Mutating an antibody Fv against a dihydrodipicolinate synthetase family protein

The target, a bacterial dihydrodipicolinate synthetase family protein (possibly one domain of it): MTITRGTRGVYAIAPTPFEPDGSIDVTSLDRLVDFYGEVGVDGLTVLGQLGEAPKLDQDEALDIARRVIARTDVPVVVGVSAPGFAAMRSLTAAVMDAGAAGVMIAPPRTLRTDDQVVGYYAGAAQAIGTDVPFVIQDYLY

The starting Fv: VH: EVTLKESGPALVKPTQTLTLTCTFSGFSVSSRAFQAGWIRQPPGKALEWLANINGLDVEFYNPSLKNRLTISKDTSKNQVVLTMTNMDPVDTATYYCARVRRKTLDVWGQGTMVTVSS VL: DIQMTQSPSSLSASVGDRVTITCLASEDLDDYLAWYQQKPGKAPKLLIYAASDLQSGVPSRFSGSGSGTDYTLTISSLQPEDFATYYCQQYLLFPWTFGGGTKVEIK

Backbone model:
Amino acid sequence: MTITRGTRGVYAIAPTPFEPDGSIDVTSLDRLVDFYGEVGVDGLTVLGQLGEAPKLDQDEALDIARRVIARTDVPVVVGVSAPGFAAMRSLTAAVMDAGAAGVMIAPPRTLRTDDQVVGYYAGAAQAIGTDVPFVIQDYLY
Amino acid sequence: EVTLKESGPALVKPTQTLTLTCTFSGFSVSSRAFQAGWIRQPPGKALEWLANINGLDVEFYNPSLKNRLTISKDTSKNQVVLTMTNMDPVDTATYYCARVRRKTLDVWGQGTMVTVSS
Amino acid sequence: DIQMTQSPSSLSASVGDRVTITCLASEDLDDYLAWYQQKPGKAPKLLIYAASDLQSGVPSRFSGSGSGTDYTLTISSLQPEDFATYYCQQYLLFPWTFGGGTKVEIK
């Protein structure tokens, strides 16, 4: 299963909305997903913004992914960046079983060289499995 | 109005490869919102999900059949194609294609009965 | 894989009866559950999605309830056209799995 190089179109980022107390605002999330459907985007990314993953435990991240995948008709790519590769592998397996079209991985902000970034993604690909479709998040600075 | 129609052989010998097509009318398989699945039902038995394909050609397979199934789209004919290798008499079933909307199977084809017998 | 256990496997009822069909999941489905109706020789028809949401065009005598692992399809007043086999299906995770079916027969 692979997101091919022919994968094109407008993918909208669906950031996770939070209530003032820090809990997930599921009503706003649903409205955002519906809004992008009305706009006619070709796909969605969720959990891909910097800082989202530290605010969520794995169960919360999975609930968000499942909810968005179930609410939209377009492909959903899920951000699975995590402090360690074991957590990344676990979340990747769960979101793919939920029907994600693929996963998105951002490198740690501490990496500075092309060689460090290449090495990181080689390790990540090994951790999640070589048959899992993934995209590199072009997330700079 | 969206309709689906399955076509393929009614009889297959053991070990042969089954190829089924599902023709969509009223909806394009090229749409980014497209998703379809295949489900089978042995005579008098429960439904079993086989595979899905979406608008980006991402394929999902039942792991119990993982090395026997291939799902694809033929956009020139507005069709979804299922191929199942190494057929066995236990694979005798009615095979359905269905449209997937919001992860549910909201429109089904009429089904095609496939018998696997020597 | 999420296993779906449906009960009863069959039941007999009269027109006008209230009919209840139960579906038990091996894991919490978080309401990612659908119900289908299948008449002999026909394809299944979607009745209910998201555990309790009625599909467009489905009569209001059909309702779904439950949460977690326990789900119920209710037909409030059985009609002659409701004699069929009913299936639950979880769509939380692939592989999607169906219950074994409940055949509703005329008494």

The site covered two helical stretches of the target, around R66 and D97, the loops after them, which carried D73 and G99, and nearby D42. HC and LC mark the binder's heavy and light chains, each numbered sequentially. All structures and outcomes here were predicted by computer and judged at the interface, with nothing measured.

1. HC R32P came out far behind the starting design in the prediction. The arginine, in CDR-H1, had lain against target D42, formed a salt bridge with it and hydrogen-bonded to the backbone of target R8. The mutant could not be placed reliably. Beyond removing those bonds, proline restricts the backbone and may have distorted the loop.

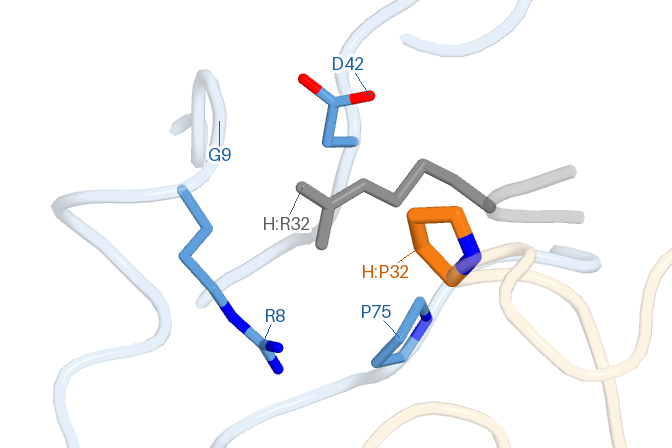
HC R32P near target R8, G9, D42 and P75, with the old side chain gray, the new one orange and target residues blue. Only one of the repeated predictions is pictured each time, with dashes for its possible hydrogen bonds; a bond that most other predictions lack is treated as absent in the text.

2. HC F60L made the modelled interaction much weaker. The CDR-H2 phenylalanine had rested on target G99, and with leucine no dependable binding mode emerged. Glycine leaves its backbone exposed, a surface that a flat ring probably covered better than a branched side chain could.

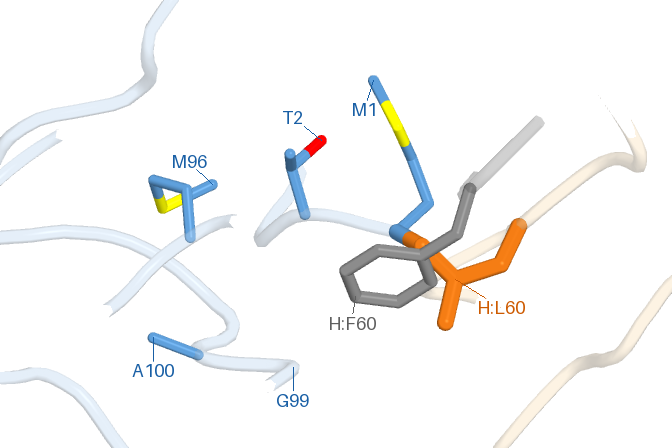
HC F60L with target M96, G99 and A100.

3. HC R32A + HC R102K came out ahead in the prediction and became the best design so far. Alanine still touched target D42 but gave up the salt bridge and the bond to target R8. In CDR-H3, the lysine kept the main-chain hydrogen bond to target D73 and leaned on target R71, whose backbone the arginine had hydrogen-bonded. HC K66 also gained a salt bridge with target D131. Neither mutation was tested alone, so the credit could not be divided, but HC R32 was evidently dispensable in this combination.

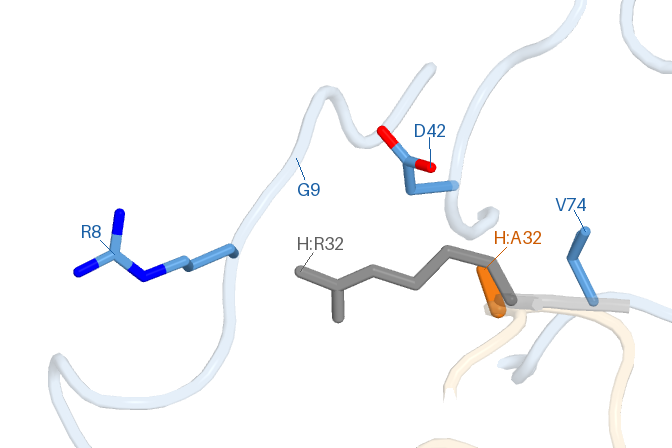
HC R32A with target R8, G9, D42 and V74.

4. HC F60I fell far behind that double mutant in the prediction. With the ring taken off target G99, the complex had no trustworthy arrangement. Isoleucine, like leucine, is nonpolar, which suggested that hydrophobicity alone was insufficient here.

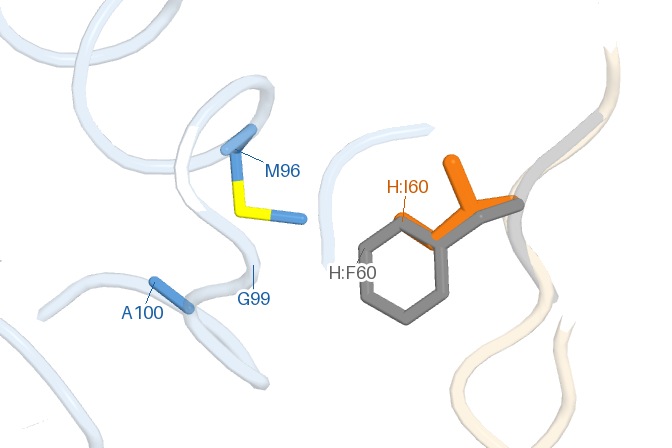
HC F60I laid onto the earlier design's pose, beside target M96, G99 and A100.

5. With HC F60E, the modelled interaction got much weaker, and the placement was again uncertain. Putting a carboxylate where the ring had covered target G99 would probably cost hydration for little return. All three replacements lacked an aromatic face, the simplest shared explanation.

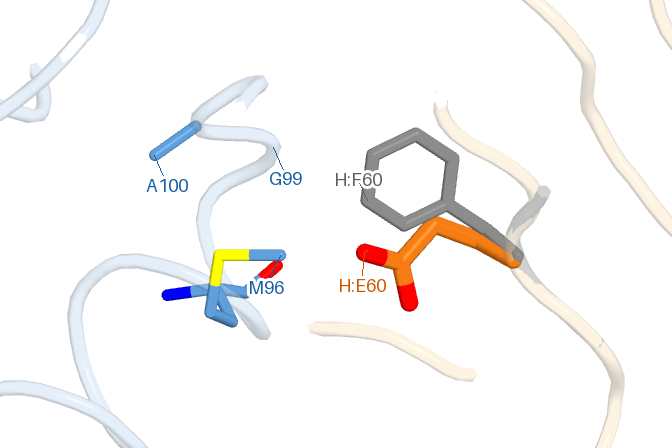
HC F60E laid onto the earlier design's pose, beside target M96, G99 and A100.

6. HC A33K left the prediction about level and was not kept. Alanine had touched target D73, and the longer lysine reached target V74 too, without forming a salt bridge. Meanwhile HC K66 lost its pairing with target D131, and LC F94 stopped packing against target D97. The gains and losses may have cancelled.

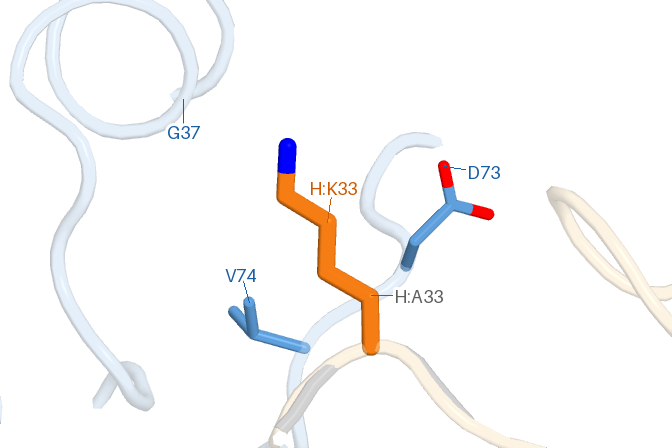
HC A33K with target G37, D73 and V74.

7. HC G55S strengthened the modelled interaction and was carried forward. The CDR-H2 glycine had made no consistent contact, and serine only grazed target P75. Elsewhere, HC K102 gained a salt bridge with target D73, while HC K66 lost its own with target D131. Given so little direct contact, serine may have helped by steadying the loop.

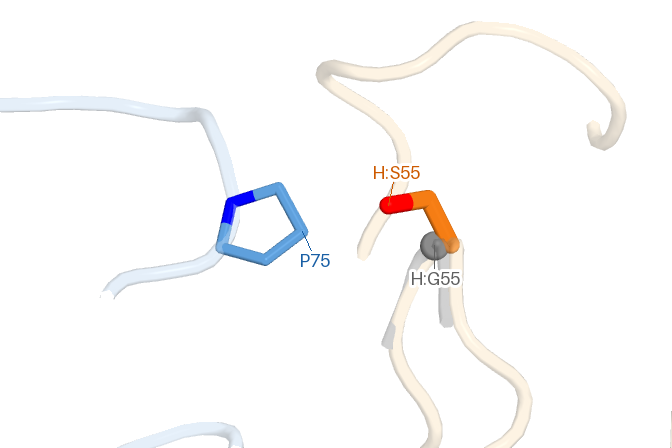
HC G55S beside target P75.

8. LC L93K moved ahead in the prediction, giving a new best design so far. Leucine and lysine both lay against target D97 from CDR-L3, so the contacts did not explain the gain. A positive charge plausibly suited that acidic neighbour, although no salt bridge appeared.

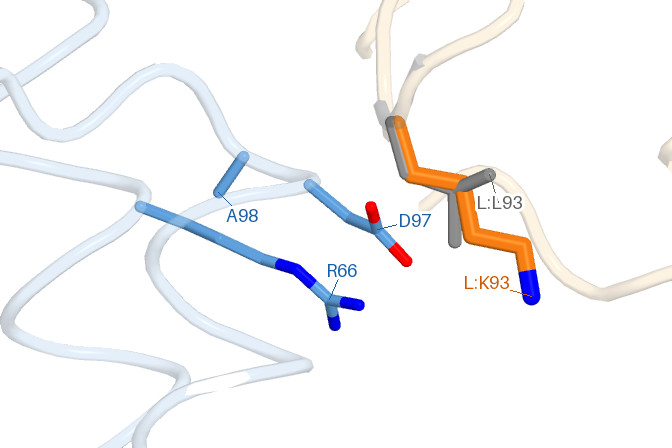
LC L93K with target R66, D97 and A98.

9. HC S55D came out far behind in the prediction. Aspartate brushed target P75 just as serine had, but the salt bridge from HC K102 to target D73 disappeared. A charge beside the nonpolar proline ring may have been harder to accommodate than neutral glycine or serine.

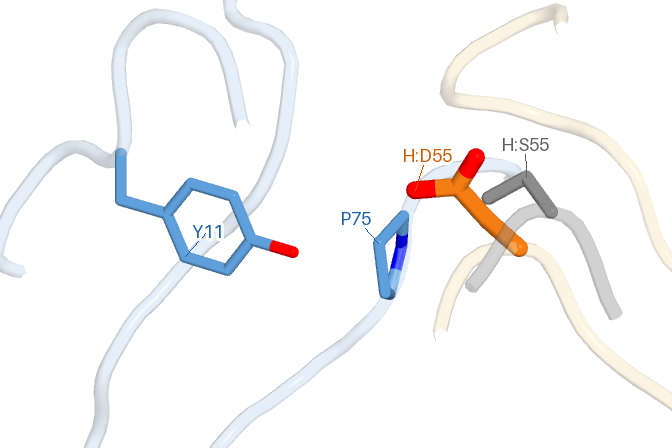
HC S55D with target Y11 and P75.

10. HC N54S weakened the modelled interaction. The CDR-H2 asparagine had made glancing contact with target A101, whereas the shorter serine held no lasting contact. That small loss was a thin explanation, so asparagine may also have supported the loop's shape.

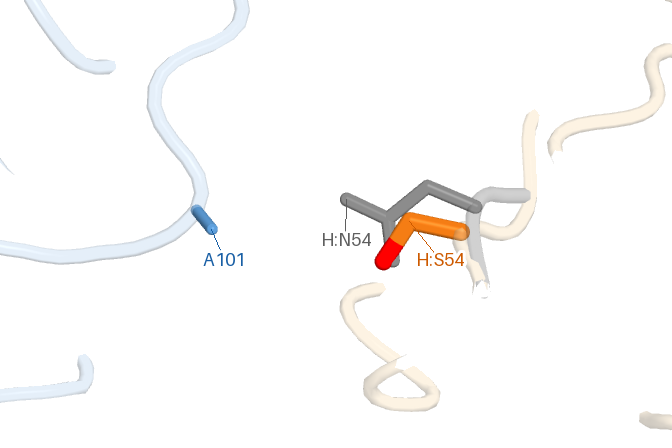
HC N54S beside target A101.

11. LC L92E finished behind the best design so far in the prediction. Leucine had packed against target R66, and glutamate replaced that contact with a salt bridge. Exposed ion pairs compete with water, and this one was probably worth less than nonpolar contact along the arginine.

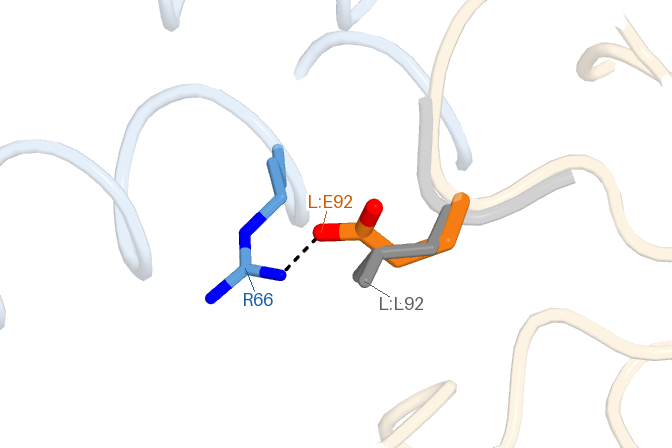
LC L92E beside target R66.

12. HC K102E + HC K103I made the modelled interaction far weaker. HC K102 had touched target R71 and held target D73 by a salt bridge and a main-chain hydrogen bond. HC K103 had stretched across target I69 and A70 and bonded to the backbone of target A98. The mutant had no reliable docked position. Glutamate may have repelled target D73, and isoleucine's side chain cannot donate a hydrogen bond, but the two effects were not separated.

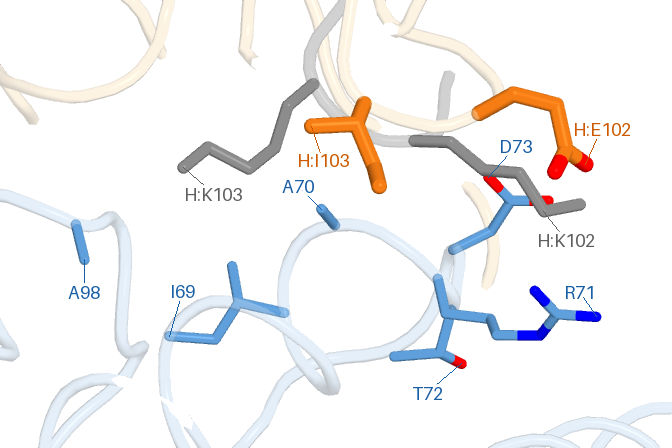
HC K102E + HC K103I laid onto the earlier design's pose, with target I69, A70, R71, D73 and A98.

13. HC R101K made no real difference to the prediction, so arginine stayed. Lysine remained against target D73 but lost the salt bridge. HC K102 also traded its salt bridge and hydrogen bond to that aspartate for simple packing. This suggested that nearby positive charge mattered more than exact pairing, and that the HC K102 bridge alone did not explain the results at HC position 55.

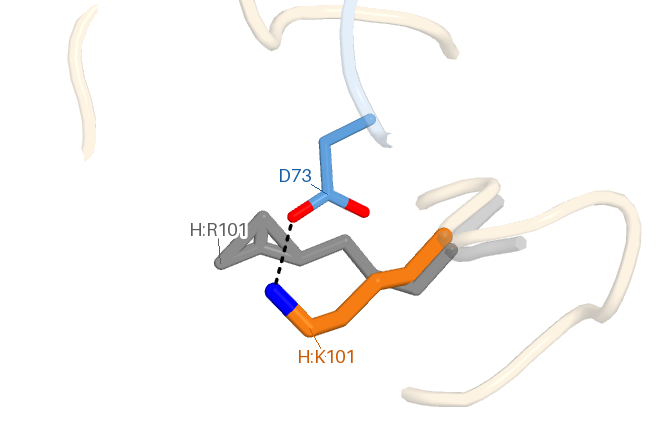
HC R101K beside target D73.

14. LC F94S dropped far behind in the prediction. Phenylalanine had pressed against target D97, with a hydrogen bond joining their backbones. Serine kept only a faint contact, and HC K102 lost its salt bridge to target D73. Since serine has the same backbone groups, the ring had probably held CDR-L3 where the hydrogen bond could form.

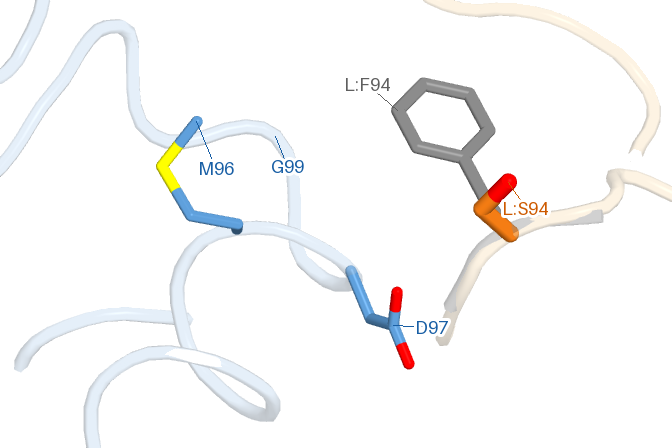
LC F94S with target M96, D97 and G99.

The best design overall was mutant 8, carrying HC R32A + HC G55S + HC R102K + LC L93K. It came out far ahead of the start in the prediction, with a confidently modelled interface.

Its sequence: VH: EVTLKESGPALVKPTQTLTLTCTFSGFSVSSAAFQAGWIRQPPGKALEWLANINSLDVEFYNPSLKNRLTISKDTSKNQVVLTMTNMDPVDTATYYCARVRKKTLDVWGQGTMVTVSS VL: DIQMTQSPSSLSASVGDRVTITCLASEDLDDYLAWYQQKPGKAPKLLIYAASDLQSGVPSRFSGSGSGTDYTLTISSLQPEDFATYYCQQYLKFPWTFGGGTKVEIK

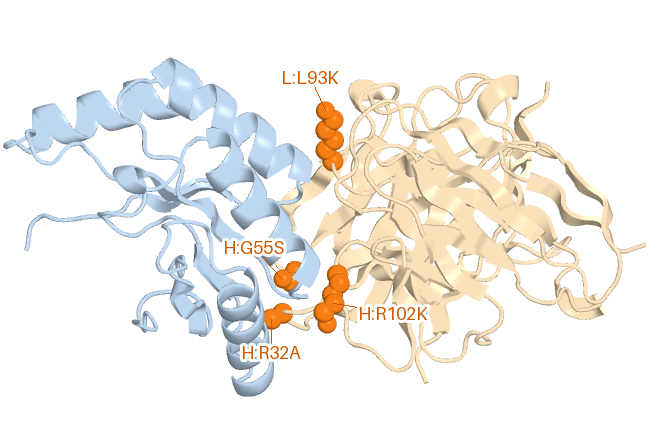
The final complex, with the target pale blue, the binder pale orange and side chains that differ from the start as orange spheres.

Against this target, the predictions favored aromatic rings at HC 60, over target G99, and LC 94, against target D97. They also favored a basic CDR-H3, with arginine or lysine at HC 101 and lysine at HC 102 near target D73, while the retained HC K103 reached target I69, A70 and A98. Around that core, they preferred leucine at LC 92, lysine at LC 93, asparagine at HC 54 and a small neutral serine at HC 55, with alanine sufficient at HC 32. They disfavored replacing either ring with the nonaromatic residues tried, and proline at HC 32. Every mutant that added an acidic side chain also fell behind in the prediction, even the one that gained a salt bridge.